# Nanobody substitutions against a bacterial YCII-related domain protein

The nanobody covers a surface of a bacterial YCII-related domain-containing protein formed mainly by one helix and the loop that follows it. The helix offers methionines, small residues and basic side chains, while the loop presents hydrophobic side chains, an aspartate and exposed backbone.

Target sequence: MKKFLVLYQSTVPASEQMRHATPEQAKAGMDAWMSWAGRVGSGIVDMGSPVAAAAKLTGQDQIGAGNSQVGGYSILQAESKDALMGLLKNHPHFMAPGASIEVFEFLPMPGM

Starting nanobody: EVQLVESGGGLVQAGGSLRLSCAASGRTSGIYFMGWFRQAPGKERTFVARIIWSDGITYYADSVKGRFTISRDNAKNTVYLQMNSLKPEDTAIYYCAADLRPKTGGSDFYWGQGTQVTVSS

Predicted starting complex, target first:
Amino acid sequence: MKKFLVLYQSTVPASEQMRHATPEQAKAGMDAWMSWAGRVGSGIVDMGSPVAAAAKLTGQDQIGAGNSQVGGYSILQAESKDALMGLLKNHPHFMAPGASIEVFEFLPMPGM
Amino acid sequence: EVQLVESGGGLVQAGGSLRLSCAASGRTSGIYFMGWFRQAPGKERTFVARIIWSDGITYYADSVKGRFTISRDNAKNTVYLQMNSLKPEDTAIYYCAADLRPKTGGSDFYWGQGTQVTVSS
């Protein structure tokens, strides 16, 4: 099994989407995520969380506002990248404005 | 490490009732939600119900709404699923799930090994 960091990106911040969602929209979104979780099953290591860009550090004294389009993450496991891409088919995140998903394979740490 | 142990499954006639339990043991601090999924033979595992651990707010799949009730006992780290008016379509392996949010951040997501529910007509 290989682990992957999955980043969910949107042109609208997750906090903004959550603030403007009606109760019906919020339920529909969560229902879609629970349906996806069932399809993935044991492939889920970490369901993830919505996140907001908080800061960007480019040096010791260079702290700016975060401008990343990342609004959430998950950690998944699969036997290969191809298997992982299968887990992401029809992912509910693609309903978000300007949605994209970036995937990163975890690298082994030295001595591990 | 967290272990989830389901119990309460079995064989029941249509129209009957069963109550499932799932106890979480081990390093259980920080439960965000616990819930139930089910998997019929040859089908995907599908969401049934979940309960948010802090406030007890519940969510149900449309197919079970009004027939199933999820509840919790925080002191025992246990979630329950009361299943009433059971139908043959409810036949499945029922899996407990837990999403833990430790104070160190992140999420640890766990599945139980499942308990069989069979509803005969």
């Amino acid at each position: 099994m290989k682990k992957f960091l999955v980043l969910y990106q949107s042109t609208v911040p997750a906090s903004e989407q959550m603030r403007h969602a009606t109760p019906e929209q919020a339920k529909a979104g969560m229902d879609a995520w629970m349906s996806w979780a069932g399809r993935v099953g044991s492939g889920i290591v970490d369901m993830g969380s919505p996140v907001a860009a908080a800061a960007k550090l480019t040096g010791q004294d260079q702290i700016g506002a975060g401008n990343s389009q990342v609004g959430g993450y998950s950690i998944l496991q699969a036997e290969s990248k191809d298997a992982l891409m299968g887990l992401l088919k029809n992912h509910p995140h693609f309903m978000a404005p300007g949605a994209s998903i970036e995937v990163f394979e975890f690298l082994p740490m030295p001595g591990m | 490490e967290v272990q989830l142990v389901e119990s309460g499954g079995g064989l029941v006639q249509a129209g009957g009732s069963l109550r499932l339990s799932c106890a979480a043991s081990g390093r259980t601090s920080g439960i965000y939600f616990m819930g139930w999924f089910r998997q019929a033979p040859g089908k995907e595992r599908t969401f049934v119900a979940r309960i948010i651990w802090s406030d007890g707010i519940t969510y149900y799949a449309d197919s079970v709404k009004g027939r199933f009730t999820i509840s919790r006992d925080n002191a025992k780290n246990t979630v329950y699923l009361q299943m009433n008016s059971l139908k043959p379509e409810d036949t499945a392996i029922y899996y407990c799930a837990a999403d833990l949010r430790p104070k160190t951040g992140g999420s640890d997501f766990y599945w139980g090994q499942g308990t069989q529910v069979t509803v005969s007509s």

Numbering is sequential along each chain and follows no antibody scheme. On the helix, target M34 is surrounded by binder F33, F37, F47 and R50, and target K27 forms a salt bridge with binder D62. The binder's CDR3 lies along target residues I44 to G48.

Each round compares a variant with the baseline, the best design so far. All structures and outcomes are computed, from predicted complexes assessed at their interface, and none is measured.

## Round 1: R50K

Binder R50, in CDR2, rests against target M30 and M34. With lysine in its place, predicted binding is weaker. The variant cannot be placed reliably on the target, so contacts do not explain the loss, though keeping the positive charge is evidently not enough.

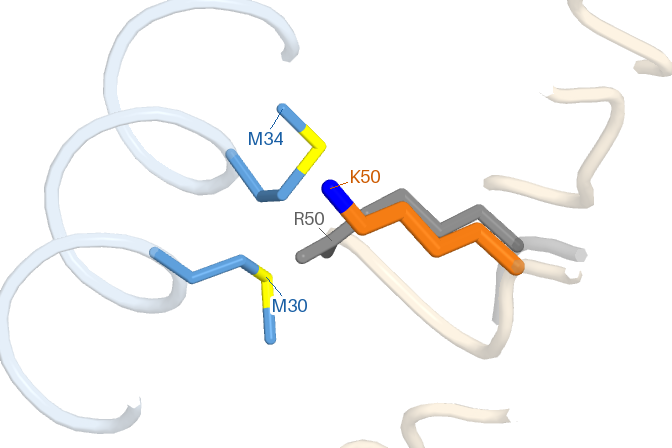
R50K beside target M30 and M34, with the old side chain in gray, the new one in orange and target residues in blue. Dashes in these pictures mark polar contacts in a single prediction; the description keeps to bonds found in a majority of the models.

## Round 2: F109R

Arginine replaces CDR3 residue F109, which packs against target I44 and M47 and shares a backbone hydrogen bond with V45. The variant comes out behind in the prediction, and its binding mode is uncertain. A charged group is probably a poor match for these hydrophobic neighbors.

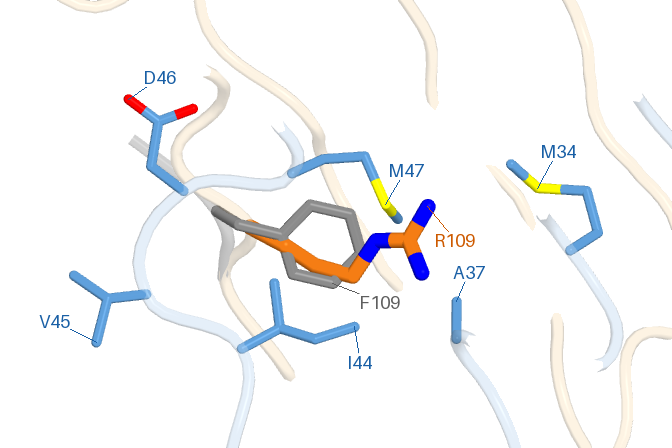
F109R, superimposed on the baseline pose, with target M34, A37 and I44 to M47.

## Round 3: P102R

Binder P102, a CDR3 residue with no consistent target contact, becomes arginine. Predicted binding is about the same, and proline stays. The arginine forms a salt bridge with target D46, while binder S107 stops packing against that residue, so gain and loss may cancel.

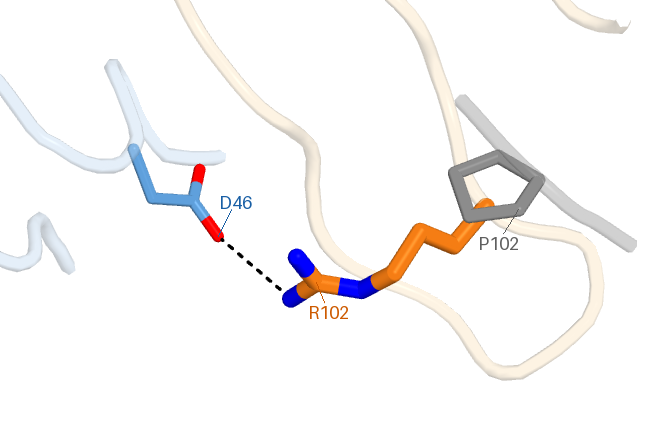
P102R and target D46.

## Round 4: F109Y

Tyrosine adds a hydroxyl to the binder ring that lies against target I44 and M47. This weakens predicted binding. No dependable pose emerges, but a plausible cause is the cost of burying a polar group among nonpolar side chains.

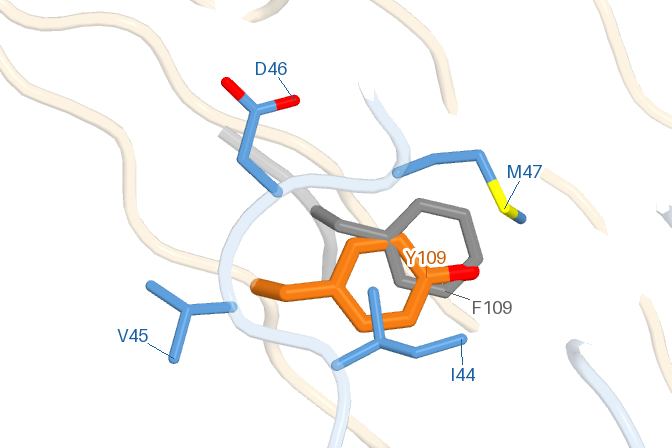
F109Y with target I44, V45, D46 and M47.

## Round 5: S107Y

In CDR3, S107 sits against target D46 and hydrogen-bonds to it through its own backbone. The tyrosine variant falls behind in the prediction. Its contacts are unresolved; the large ring may not fit where serine does.

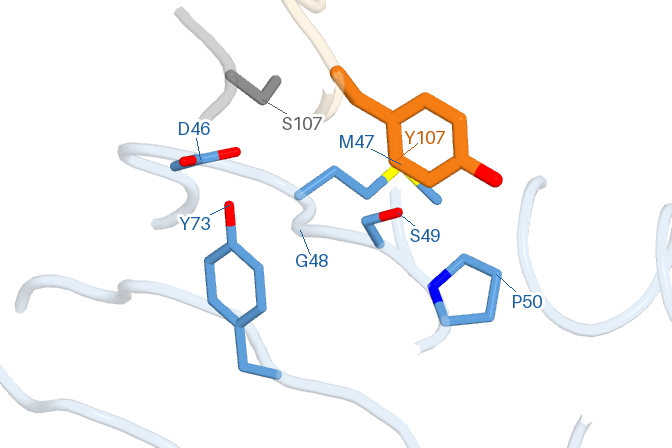
S107Y with target D46 to P50 and Y73.

## Round 6: R101E

This substitution reverses the charge of CDR3 residue R101, which hydrogen-bonds to the backbone of target G48. Predicted binding is weaker, with no well-defined complex. Glutamate cannot donate that bond, and its charge may be unwelcome near the loop carrying target D46.

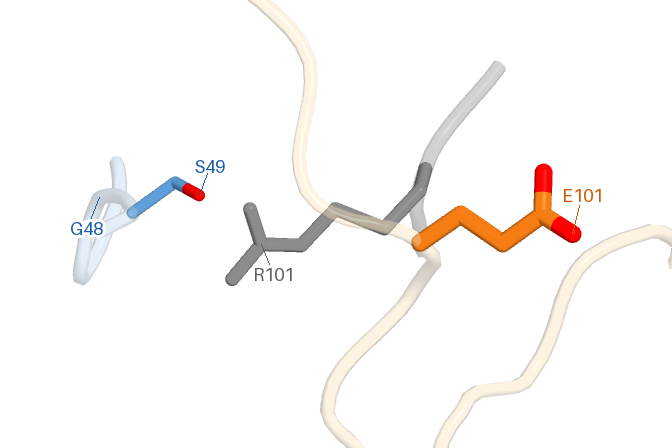
R101E beside target G48 and S49.

## Round 7: D108V

Valine replaces binder D108, a CDR3 residue that only grazes target V45. The design comes out behind in the prediction and has no reliable placement. So faint an original contact does not explain this, although a β-branched side chain could alter the shape of CDR3.

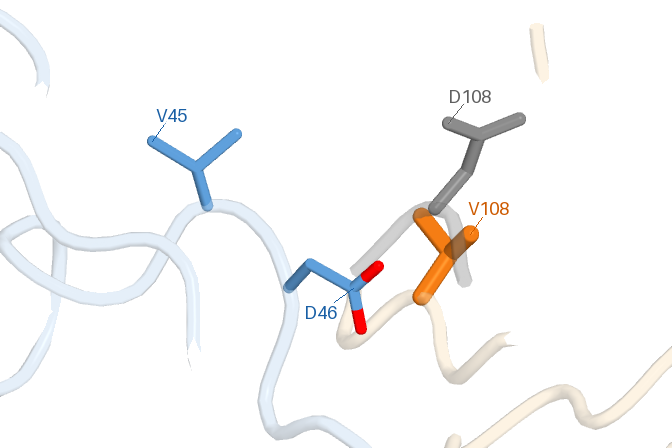
D108V with target V45 and D46.

## Round 8: S107N

Binder S107, with its packing and backbone hydrogen bond to target D46, changes to asparagine. Predicted binding is stronger, and S107N enters the baseline.

The asparagine itself only brushes target K3 and V45, but other CDR3 contacts shift. Binder R101 gains a hydrogen bond to target S49, and binder K103 settles against target D46. Binder D99 also approaches D46, an unfavorable pairing of like charges. The benefit therefore seems to come from a repositioned CDR3 more than from the new side chain's own contacts.

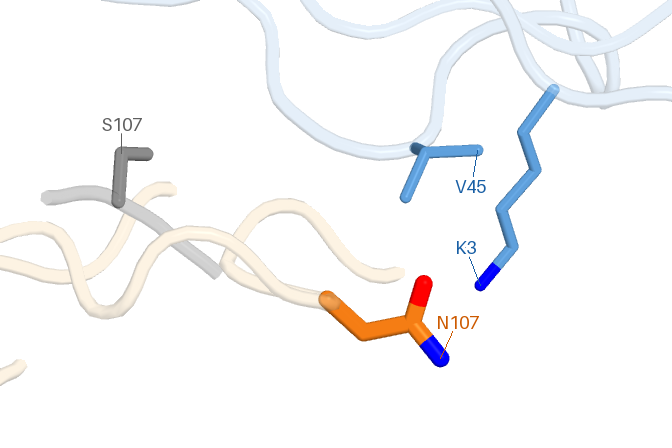
S107N with target K3 and V45, the earlier binder superimposed on the variant's pose.

## Round 9: R50L, Y59F and F109L

Three binder residues change together: R50 contacts target M30 and M34, Y59 in CDR2 has no regular partner, and F109 engages target I44, V45 and M47. In the prediction, the combination comes out far behind. It yields no trustworthy pose, and this round alone cannot assign the loss to any one substitution.

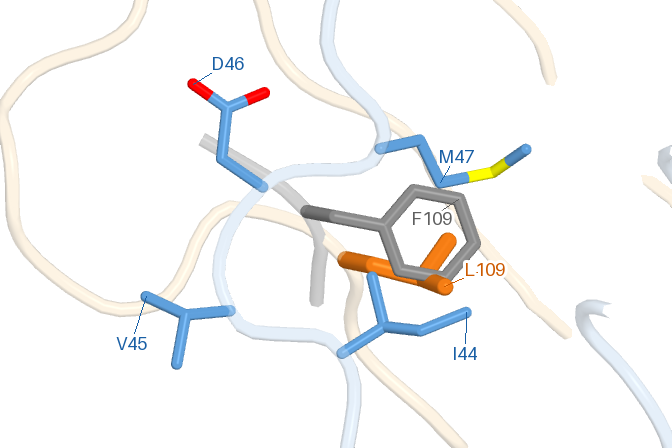
F109L, one of the three substitutions, with target I44 to M47.

## Round 10: F109L

Leucine alone now replaces the binder phenylalanine that rests on target I44 and M47. Predicted binding is far weaker, and the binder's placement is uncertain. This substitution could by itself account for round 9. Since arginine and tyrosine also fare poorly, the site appears to need a flat ring that is wholly nonpolar.

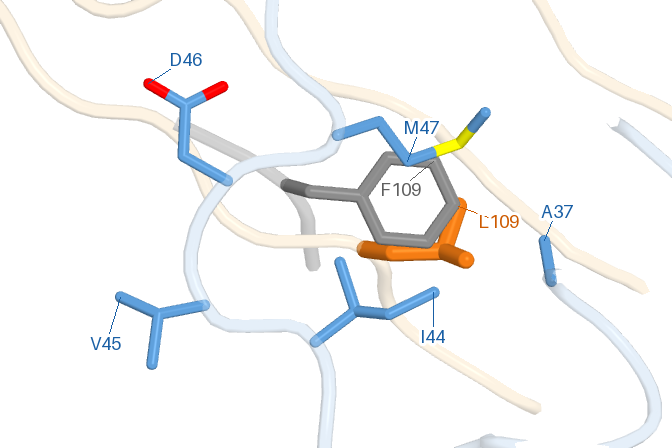
F109L with target A37 and I44 to M47.

## Round 11: R101H

In the current baseline, binder R101 hydrogen-bonds to target S49 and the backbone of G48. Histidine leaves predicted binding essentially unchanged and is not carried forward. It makes only light contact with both residues, which suggests that arginine's hydrogen bonds are dispensable and that glutamate's problem in round 6 is more likely its charge.

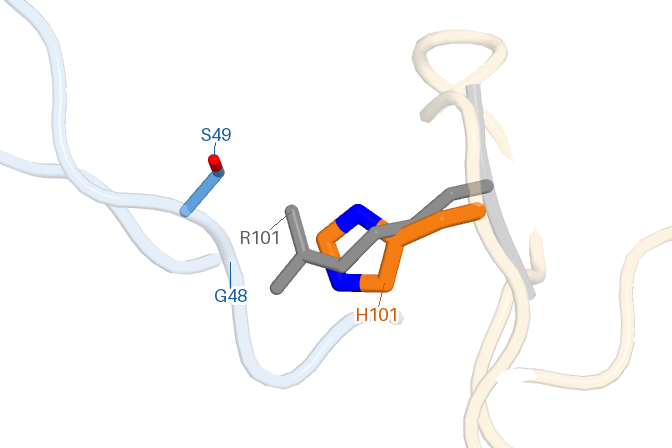
R101H beside target G48 and S49.

## Round 12: Y59F

This substitution removes the hydroxyl from binder Y59, which has no persistent contact with the target. The variant comes out level in the prediction, so tyrosine remains. Phenylalanine finds no steady partner either, consistent with a minor part in round 9.

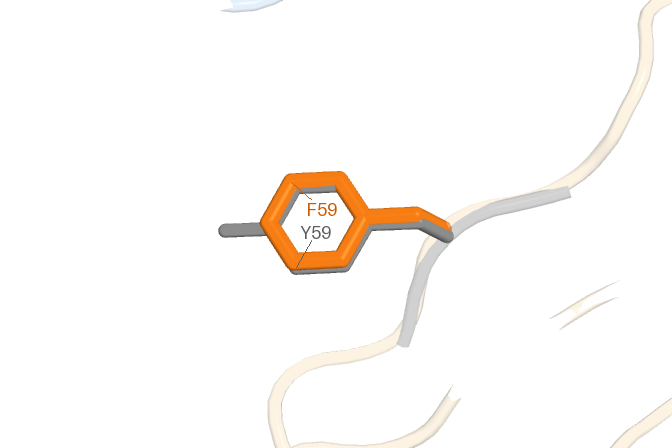
Y59F, with no target residue near enough to be drawn.

## Round 13: G106Y

Tyrosine replaces G106, a CDR3 residue in marginal contact with target V45, D46 and I75. Predicted binding becomes much weaker, and no clear pose is found. Glycine permits tight turns and close approaches, and with its present neighbors this position may not accommodate a bulky residue.

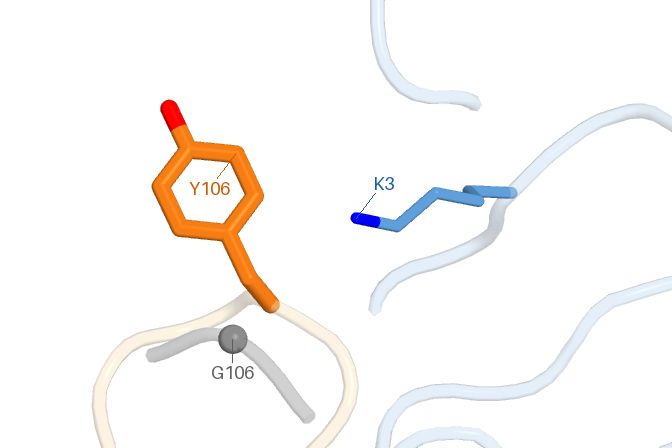
G106Y and target K3.

## Round 14: R50L, G106Y and D108H

Binder R50 lies against target M30 and M34, and binder G106 skims target V45, D46 and I75. In this baseline, binder D108 shares a backbone hydrogen bond with target V45 and presses against target D46, bringing two negative charges together. With all three replaced, the design comes out far ahead in the prediction and becomes the baseline.

Binder L50 packs against target M34, H108 rests on target V45, and Y106 has no stable contact. Target D46 is no longer close to the charges of binder D108 and D99, although it also loses its packing and salt bridge with binder K103. Relief of repulsion is a plausible contributor, but neither D108H nor R50L is tested alone. Removing the acid cannot be the whole explanation, because D108V does that too and falls behind in the starting design. The contrast with round 13 shows that a substitution that is costly alone can belong to a favorable combination.

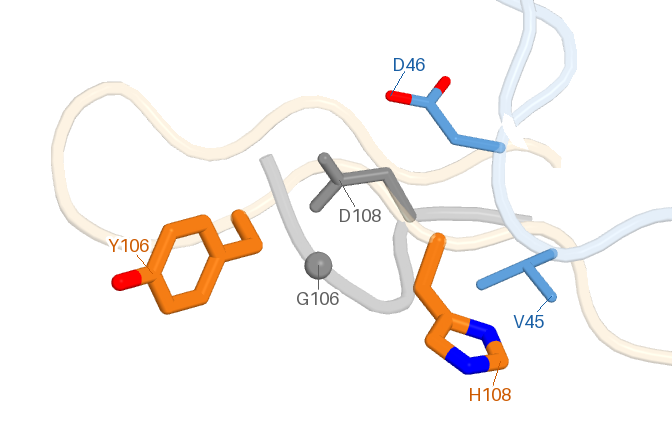
D108H and G106Y with target V45 and D46.

## Round 15: H108K

Lysine replaces binder H108, which leans on target V45. Predicted binding holds about steady, and histidine is kept. Lysine makes only glancing contact with V45, so neither histidine's packing nor an added positive charge seems decisive.

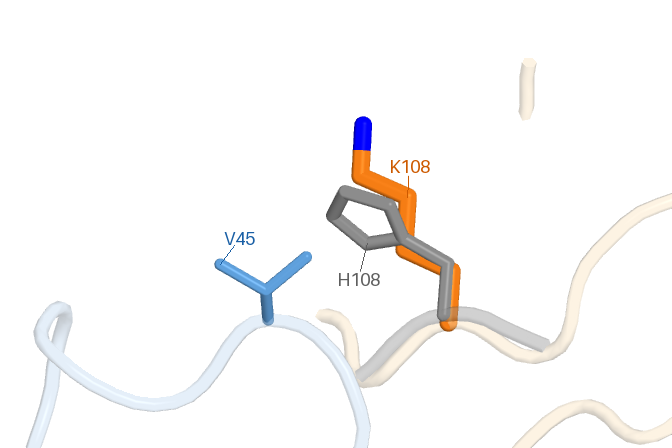
H108K beside target V45.

## Round 16: N107D

Binder N107, in light contact with target V45, D46, S49 and Y73, becomes aspartate. The variant comes out behind in the prediction. Its new carboxylate lies near that of target D46, and because asparagine and aspartate have nearly the same shape, repulsion is the likely cause.

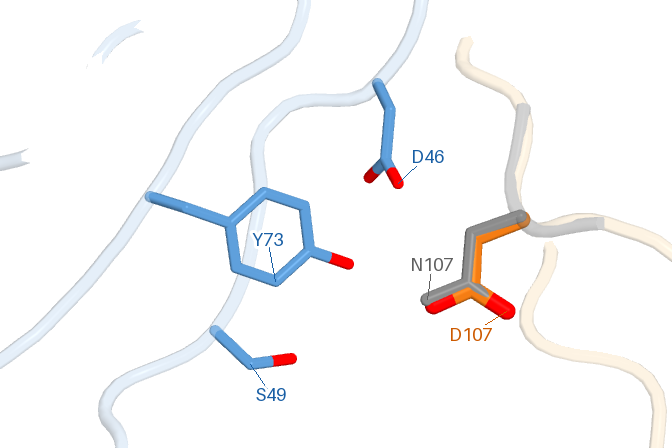
N107D with target D46, S49 and Y73.

## Round 17: R101D

Aspartate takes the place of binder R101, the hydrogen-bond partner of target G48 and S49. Predicted binding is far weaker, and the new contacts cannot be established. With histidine tolerated and both acids disfavored, negative charge is the probable liability.

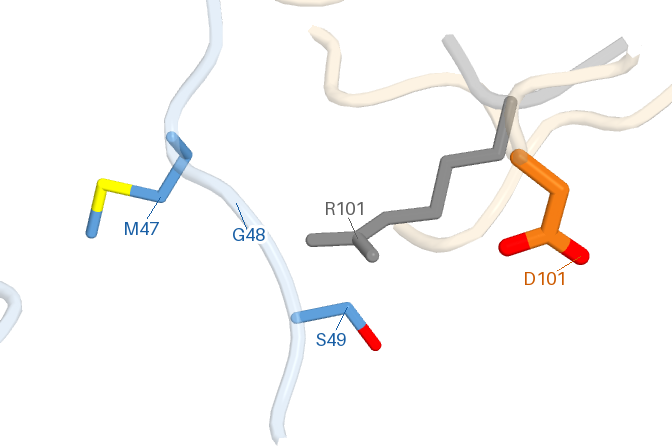
R101D with target M47, G48 and S49.

## The final design: R50L, G106Y, S107N and D108H

The best design overall is that of round 14, which retains S107N from round 8. Its predicted binding is far stronger than that of the starting nanobody, and its interface is modelled with confidence.

Final nanobody: EVQLVESGGGLVQAGGSLRLSCAASGRTSGIYFMGWFRQAPGKERTFVALIIWSDGITYYADSVKGRFTISRDNAKNTVYLQMNSLKPEDTAIYYCAADLRPKTGYNHFYWGQGTQVTVSS

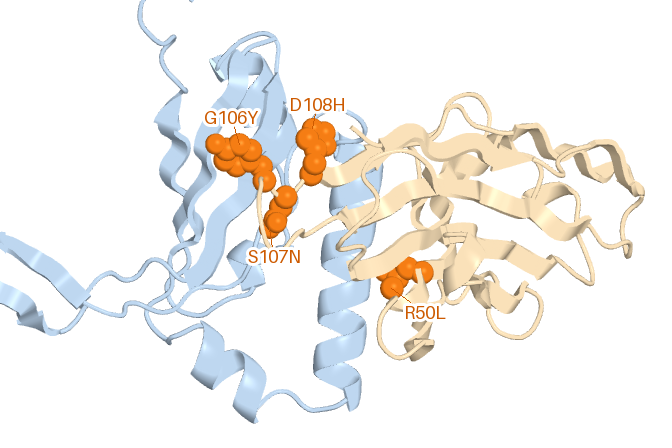
The final complex, with the target in pale blue, the binder in pale orange and the side chains that differ from the start as orange spheres.

## What the predictions favor against this target

On the helix, the modelled interface centers on hydrophobic packing around target M34, supplied by binder F33, F37, F47 and L50. Binder F37 also covers target A37 and G38. Around this core, binder Y59, R45 and E44 rest on target M30, G38 and R39 respectively, binder D62 pairs with target K27, and binder W111 hydrogen-bonds to the backbone of target G41. Of these binder positions only 50 and 59 are varied, so the roles of the others rest on structure alone. Position 50 accepts leucine in the final combination, whereas lysine alone is disfavored.

On the target loop, the clearest preference is for phenylalanine at binder position 109, against target I44 and M47 and with its backbone bonded to V45. Arginine, tyrosine and leucine all weaken predicted binding there. Binder position 107 favors a compact, neutral polar side chain, with asparagine the best of those tried. Position 101 accepts arginine or histidine, and position 108 histidine or lysine.

The predictions argue against acidic residues at binder positions 101 and 107, which face the loop bearing target D46, and against tyrosine at 107 or valine at 108. A salt bridge to D46 brings no evident advantage in itself, so avoiding repulsion appears to matter more than adding attraction. Tyrosine at binder position 106 is supported only in the company of L50 and H108.